The starting design is a nanobody modelled against a type II toxin-antitoxin system RelE/ParE family toxin from Pseudomonadota. It sits mainly on the target's helices, with CDR3 reaching a neighbouring strand. All structures and binding outcomes here come from computation, not experiment.

Target: MTRSVEFKPAAQGDIAVAFAWYEAQRTGLGAEFLRAIATARDQLAHSADRYPVTRGVFRWIKLRRFPYALHFDIVADGVRVHACLHFRQSPTRWPGA

Starting nanobody: QVQLVESGGGLVQSGDSLRLSCTASGRPFSSILMGWYRQAPGKRRELVADISRNKYRTYADSVKGRFTISRDNTKDTVYLQMNSLKPEDTAVYYCNALVWVTFEPYWGKGTQVTVSS

Backbone model:
């Protein structure tokens, strides 16, 4: 049983910024970051409801090996990813804050 | 859906070269990361090389200096030039593409590369 996973424009922008930053740090690091995003997307498609609600309707999943989380909610038959935020970013920037 | 079409595999001798290619097609047609994985019998599928849309490249240690990955963004095609092939390079080689927006990985059906002594 899999859910569709939609990355909203704000999340796409967050990912693009992080990707560019990692590519500037070391060749290939951006690719590793994108693979972590793909792994998290797959986990959400299969198991989004395993991640508890933390604020309003929003949940988050930590990326493997990167200090980022995808912030998402679950709707009728899908998952909406609203943000990809670094752990040091203020909780007031989380969706629903 | 994205479809990946691989070509260029075959049987060669140790020391020979091969060039693999893989074209991604479908809608939307925007691959941010393309690459090659390989799987030998009894082993896990492993990354061989990948290349970002910006042409940043990653190689497995076992192929550095022998393999070169490249891409043509206008055709969404990725190439793997494999030089100085060794018997341990024998595997099924799988094309992989990560599409922007969905971040869903797509896989080709694989192409066999066999390197004899």
């Amino acid at each position: 049983m899999t859910r569709s996973v939609e990355f909203k424009p704000a999340a796409q922008g967050d990912i693009a910024v992080a990707f560019a930053w990692y590519e500037a740090q070391r060749t290939g690091l951006g690719a590793e970051f994108l693979r972590a995003i793909a792994t998290a997307r797959d986990q959400l498609a299969h198991s989004a409801d395993r991640y508890p609600v933390t604020r309003g309707v929003f949940r988050w999943i930590k990326l493997r090996r990167f200090p980022y989380a995808l912030h998402f909610d679950i709707v009728a038959d899908g998952v909406r990813v609203h943000a990809c935020l670094h752990f040091r970013q203020s909780p007031t920037r989380w969706p629903g804050a | 859906q994205v479809q990946l079409v691989e070509s260029g595999g075959g049987l060669v001798q140790s020391g020979d070269s091969l060039r693999l290619s893989c074209t991604a097609s479908g809608r939307p047609f925007s691959s941010i990361l393309m690459g090659w994985y390989r799987q030998a019998p009894g082993k896990r599928r492993e990354l061989v090389a990948d290349i970002s849309r910006n042409k940043y490249r990653t190689y497995a240690d076992s192929v550095k200096g022998r393999f070169t990955i490249s891409r043509d963004n206008t055709k969404d095609t990725v190439y793997l030039q494999m030089n100085s092939l060794k018997p341990e390079d024998t595997a099924v080689y799988y094309c992989n593409a990560l599409v922007w927006v969905t971040f869903e990985p797509y896989w080709g059906k694989g192409t066999q590369v066999t390197v004899s002594s």

Numbering runs sequentially along each chain, not by an antibody scheme. In CDR1, I32 and L33 rest on target L34 and A31. In CDR2, D50 forms a salt bridge with target R35. CDR3 supplies nonpolar contacts through L98, W100 and F103. Every swap is in the nanobody, and each variant is built from and compared with the reference, the best design so far.

T58 in CDR2 grazes target G28 and A31, while L98 packs against target L34 and A38. Is T58S/L98G predicted to bind worse?

Result: Yes, worse, and no reliable pose emerges. Glycine removes a nonpolar side chain and loosens the backbone, a plausible cost, though the swaps are not separated.

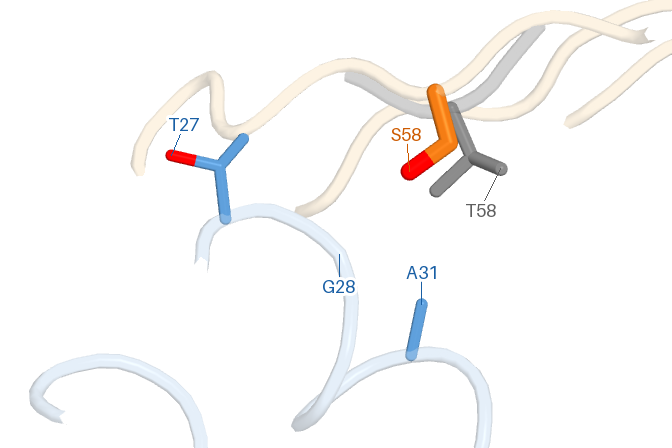
T58S near target T27, G28 and A31, with the old side chain gray, the new one orange and target residues blue. Dashes in these pictures mark polar contacts in a single prediction; the text goes by what most predictions agree on, which may be fewer bonds.

W100 lies against target Q12 and A16, and F103 against target F7, I15 and I37. Assume W100H/F103M is introduced. Is binding predicted to drop?

Result: Yes, it is predicted to drop, and the placement becomes uncertain. Giving up two large aromatic groups may leave this surface poorly covered.

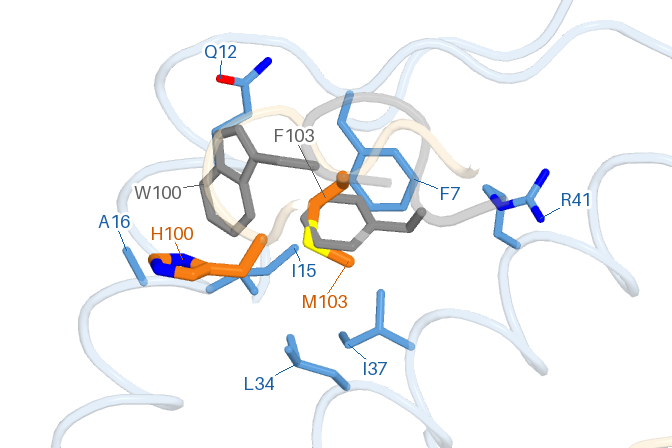
W100H/F103M with target F7, Q12, I15, A16 and I37.

N54 in CDR2 only brushes target F19. Is N54S expected to improve the fit to the target?

Result: No, predicted binding worsens, with no dependable pose. So light a contact does not explain the loss.

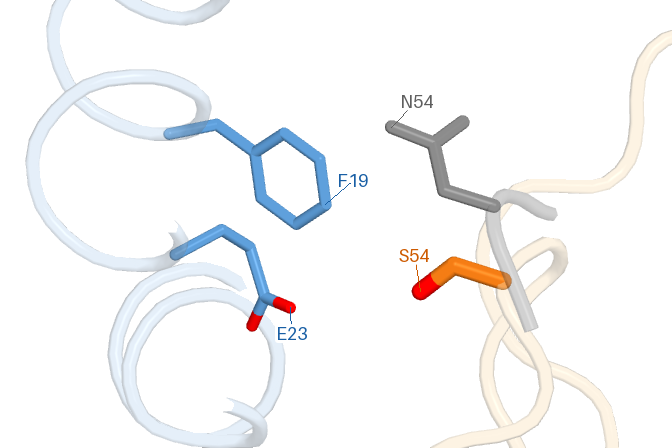
N54S beside target F19 and E23.

Y56 in CDR2 rests on target E23 and T27, and L98 on target L34 and A38. Is Y56E/L98W predicted to bind worse?

Result: Yes, worse, and the model cannot place it with confidence. Glutamate may be repelled by target E23, or tryptophan may be too bulky against the helix.

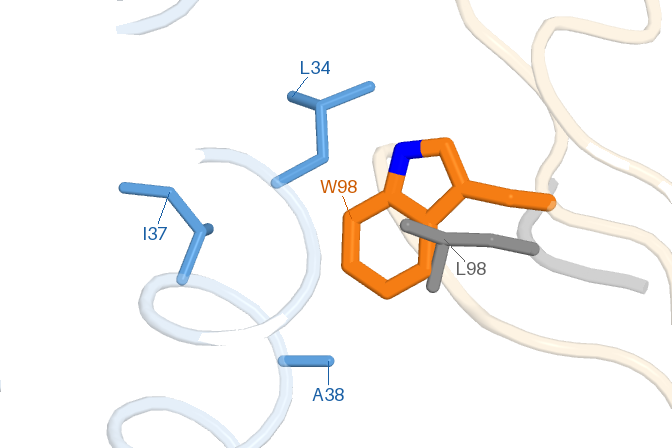
L98W near target L34, I37 and A38.

T58 lightly touches target G28 and A31, and P105 in CDR3 grazes target A38. With T58S/P105E, is binding predicted to drop?

Result: No, it is predicted to rise, and this becomes the reference. S58 skims target T27 and G28, and E105 still grazes A38. Elsewhere, framework Y37 gains a hydrogen bond to target R35, and V101 packs on target Q12, so the benefit may be indirect. Since T58S is tolerated here, L98G looks the likelier cause of the earlier loss.

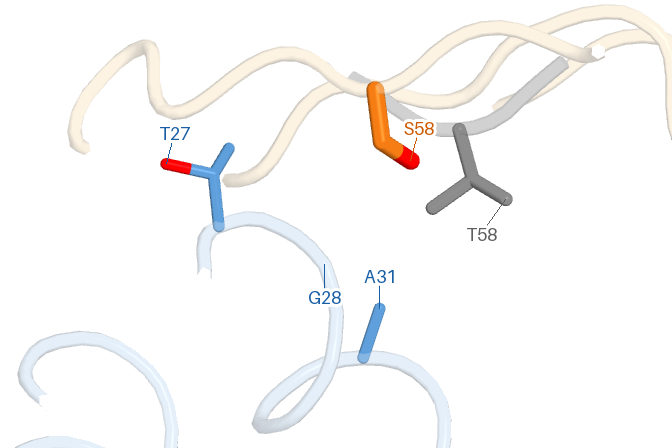
T58S alongside target T27, G28 and A31.

L98 sits against target L34 and A38. Does L98I improve the modelled fit?

Result: Yes, predicted binding improves, and the swap is kept. I98 retains both contacts and adds target R35. Isoleucine is the same size as leucine but branches nearer the backbone, a shape that seems to suit this helix.

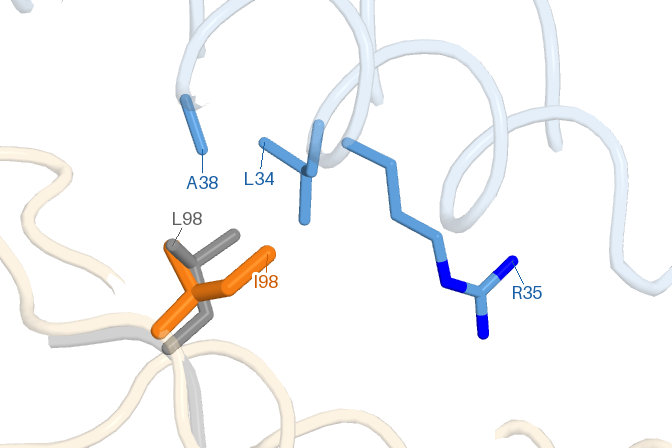
L98I with target L34, R35 and A38.

V101 packs on target Q12, and its CDR3 neighbour T102 brushes target F7 and R41. Is V101S/T102N expected to bind worse?

Result: No, better, and both swaps carry forward. S101 makes a backbone hydrogen bond to Q12, while N102 lightly touches target V5, F7 and R41. F103 gains contact with target L34, although L33 loses one with target R35. The loop may settle more favorably, but neither swap can be credited alone.

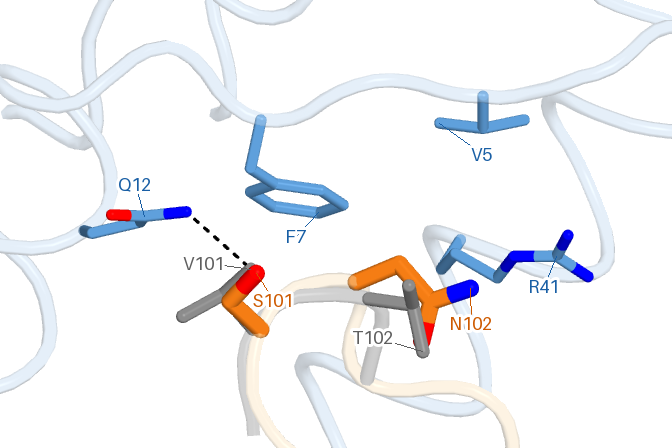
V101S/T102N among target V5, F7, Q12 and R41.

D50 pairs with target R35, and R57 in CDR2 just reaches target T27. Assume D50N/R57Q is introduced. Is binding predicted to drop?

Result: Yes, it is predicted to drop sharply, and the nanobody changes pose. N50 now grazes target A16, F19 and A20, while Q57 has no lasting contact. Asparagine has aspartate's shape without its charge, suggesting that the salt bridge helps set the orientation.

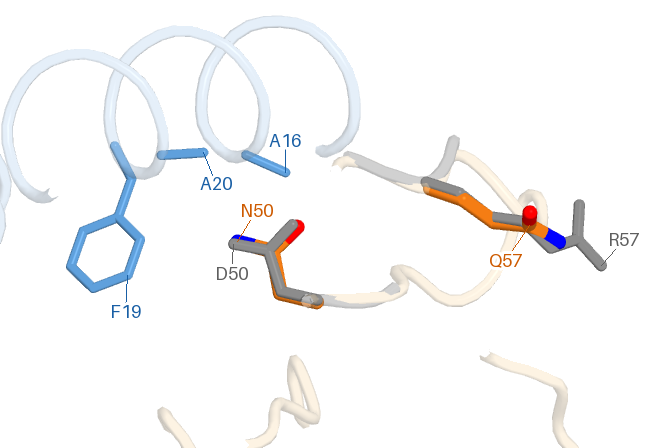
D50N/R57Q with target A16, F19 and A20.

S52 in CDR2 brushes target F19, Y56 now packs on target F19 and E23, and S101 bonds to target Q12. F103 covers target F7, I15, L34 and I37. Is S52T/Y56H/S101A/F103Y predicted to improve complementarity?

Result: Yes, predicted binding improves, giving a new reference. T52 packs on F19, plausibly through its added methyl group, and H56 hydrogen bonds to E23. A101 keeps the backbone bond, which needs no serine hydroxyl. Y103 holds F7, I15 and I37, though both it and I98 lose their packing on L34. Each swap's share is unknown.

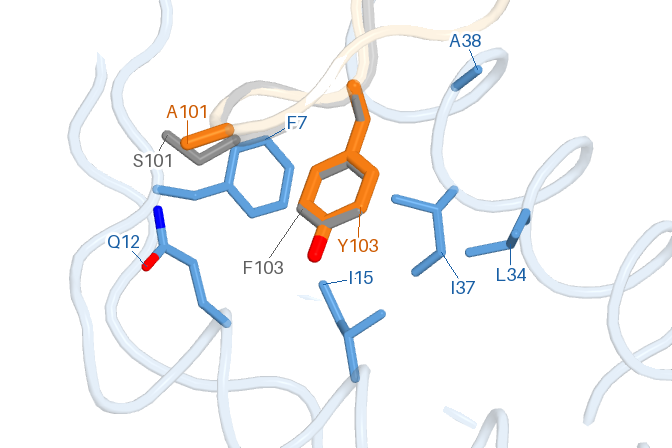
S101A/F103Y with target F7, Q12, I15 and I37.

D50 pairs with target R35, S58 skims target T27 and G28, A101 bonds to target Q12, and Y103 covers target F7, I15 and I37. Is D50Y/S58Q/A101N/Y103L predicted to bind worse?

Result: Yes, much worse, in a different pose. Y50 lands on target A20, Q58 grazes target V17 and A20, and N101 brushes target R41. L103 shifts to target I37, A38 and R41. Losing the salt bridge, the aromatic ring or both could account for this.

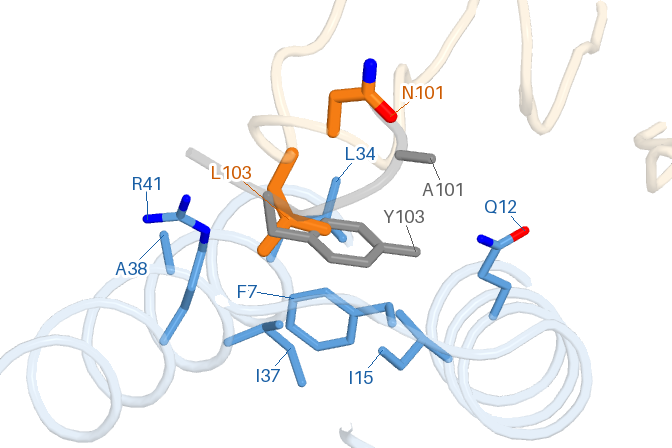
A101N/Y103L with target F7, Q12, I37, A38 and R41.

Y103 lies on the nonpolar patch around target F7, and E104 in CDR3 forms a salt bridge with target R41. With Y103R/E104R, is binding predicted to drop?

Result: Yes, a large drop is predicted, with no trustworthy pose. In the reference arrangement, one positive charge would face a nonpolar surface and the other an arginine, both probably unfavorable.

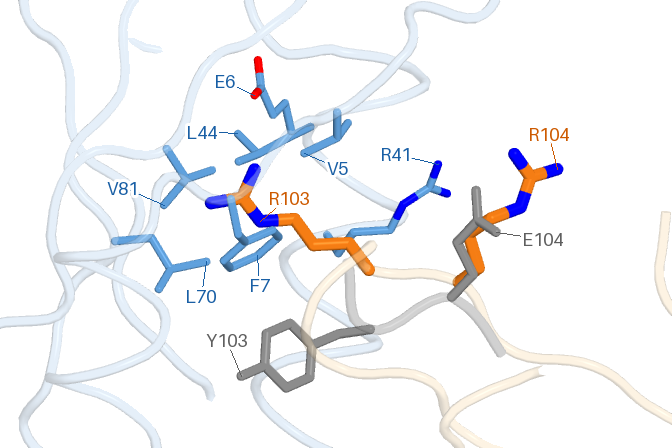
Y103R/E104R near target V5, E6, F7 and R41.

D50 pairs with target R35, and A101 bonds to target Q12. Does D50Q/A101H improve the modelled fit?

Result: No, predicted binding worsens greatly, and the pose changes. Q50 packs on target A20 and hydrogen bonds to its backbone, while H101 makes a backbone bond to target R41. These bonds apparently cannot replace the original charge pair.

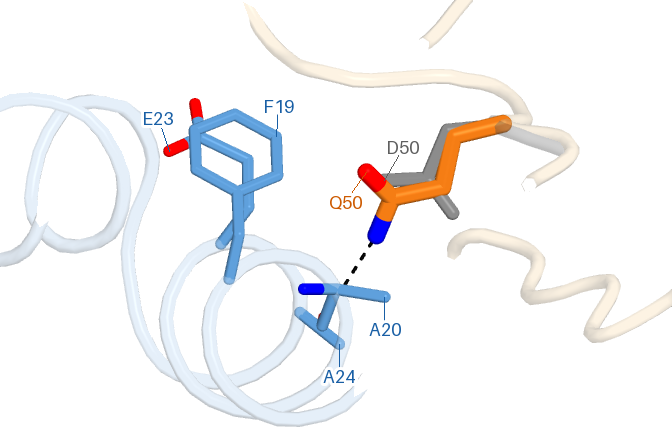
D50Q with target F19, A20 and E23.

L33 rests on target A31 and L34, and A101 bonds to target Q12. Is L33W/A101S expected to bind worse?

Result: Yes, far worse, although both positions keep their partners. I32 leaves target L34, D50 loses its salt bridge, and N102 loses a hydrogen bond to the backbone of target F7. Meanwhile, S58 packs on target T27 and E105 pairs with target R35. Serine worked at 101 before, so tryptophan's bulk probably disturbs the neighbouring contacts.

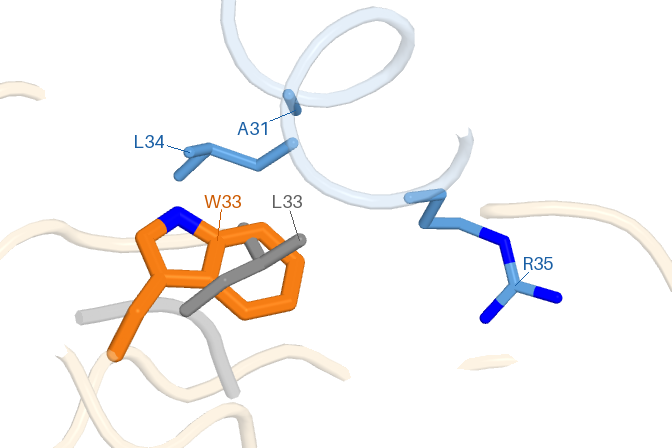
L33W beside target A31, L34 and R35.

D50, H56 and A101 bond to target R35, E23 and Q12 respectively, and Y103 covers the patch around target F7. Assume D50S/H56F/A101E/Y103F is introduced. Is binding predicted to drop?

Result: Yes, steeply, and the modelled pose shifts. S50 has no stable partner, F56 meets target V17, and E101 makes a backbone bond to target R41. F103 spreads over target F7, L34, I37, A38 and R41. Phenylalanine served at 103 earlier, so suspicion falls on the other swaps, especially D50S.

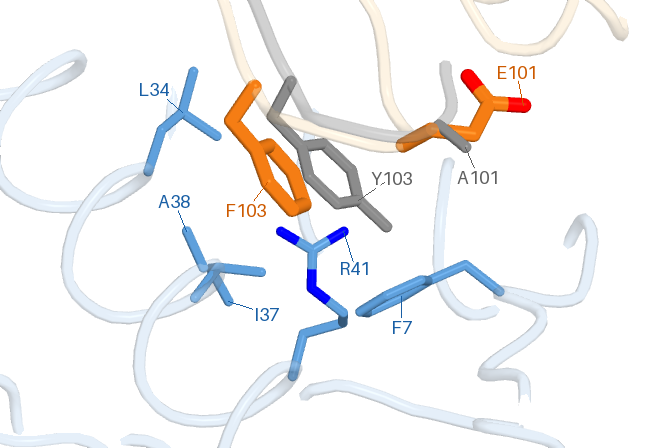
A101E/Y103F with target F7, L34, I37, A38 and R41.

D50 and E104 pair with target R35 and R41, T52 packs on target F19, and Y103 covers target F7, I15 and I37. Is D50R/T52A/Y103N/E104D predicted to improve complementarity?

Result: No, predicted binding is much worse, and no pose is convincing. A charge is reversed opposite R35, two packing groups shrink and an acid shortens. Any of these could contribute.

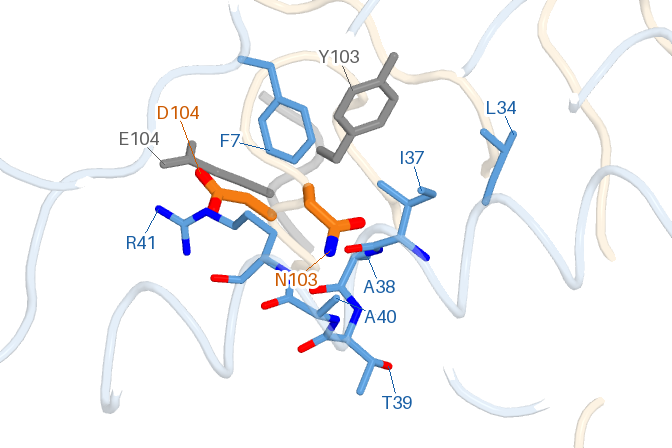
Y103N/E104D near target F7, I37 and R41.

R57 makes only a glancing contact with target T27. Is R57Q predicted to bind worse?

Result: No, about equally, and the reference stands. Q57 still grazes T27. This points to D50N as the damaging half of D50N/R57Q, although the reference has changed since then.

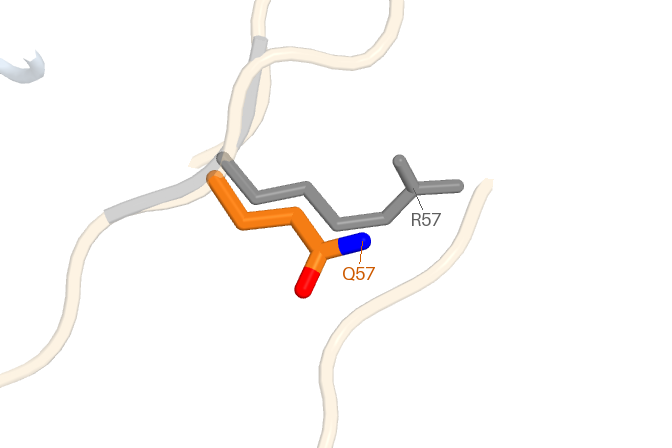
R57Q, with no target residue close enough to be drawn.

A101 makes a backbone hydrogen bond to target Q12. With A101Q, is binding predicted to drop?

Result: No, it is predicted to stay about level, so alanine remains. Q101 keeps the bond, consistent with a contact that depends little on the side chain.

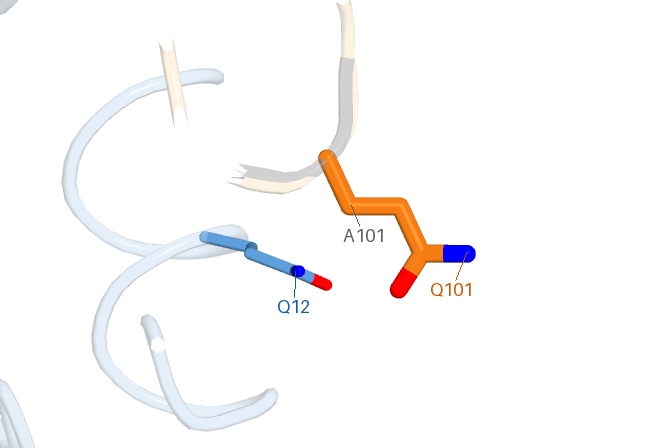
A101Q next to target Q12.

L33 packs on target A31 and L34, and I98 on target R35 and A38. Does L33W/I98W improve the modelled fit?

Result: No, predicted binding worsens greatly, and the placement is unreliable. Two tryptophans probably crowd the same helix, though neither is tried alone.

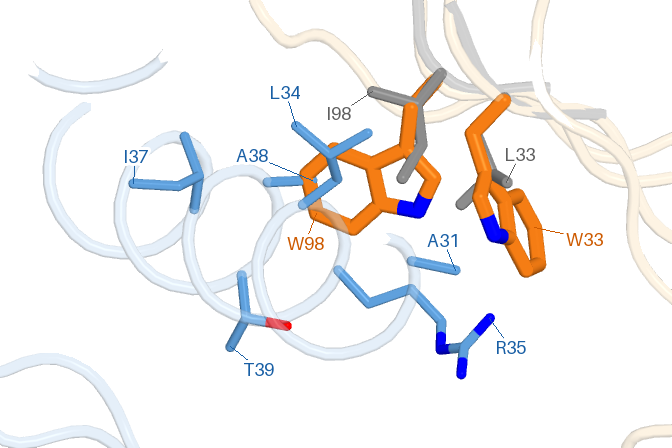
L33W/I98W near target A31, L34, R35 and A38.

The best design overall carries S52T/Y56H/T58S/L98I/V101A/T102N/F103Y/P105E. It is predicted to bind far better than the start, with a confidently modelled interface.

Final nanobody: QVQLVESGGGLVQSGDSLRLSCTASGRPFSSILMGWYRQAPGKRRELVADITRNKHRSYADSVKGRFTISRDNTKDTVYLQMNSLKPEDTAVYYCNAIVWANYEEYWGKGTQVTVSS

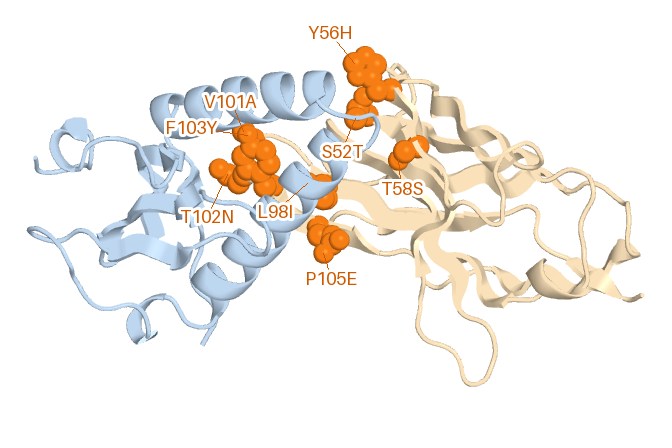
The final complex, with the target pale blue, the nanobody pale orange and side chains that differ from the start as orange spheres.

The predictions favor acids facing the target's arginines, with D50 at R35 and E104 at R41. The case for D50 is stronger, since every variant replacing it fares far worse, though always with other swaps. They also favor medium aliphatic side chains, I32, L33 and I98, along the target helix from A31 to A38, and an aromatic ring at 103 over target F7, I15 and I37.

Around this core, the preferred design sets T52 on target F19, H56 at target E23 and N102 against the backbone of target F7, and retains N54 and W100. Position 101 bonds to target Q12 through the backbone and accepts alanine, serine or glutamine, while 57 tolerates glutamine. The predictions argue against removing the charge at 50, placing arginine at 103 and 104, using glycine at 98, or putting tryptophan at 33 or 98.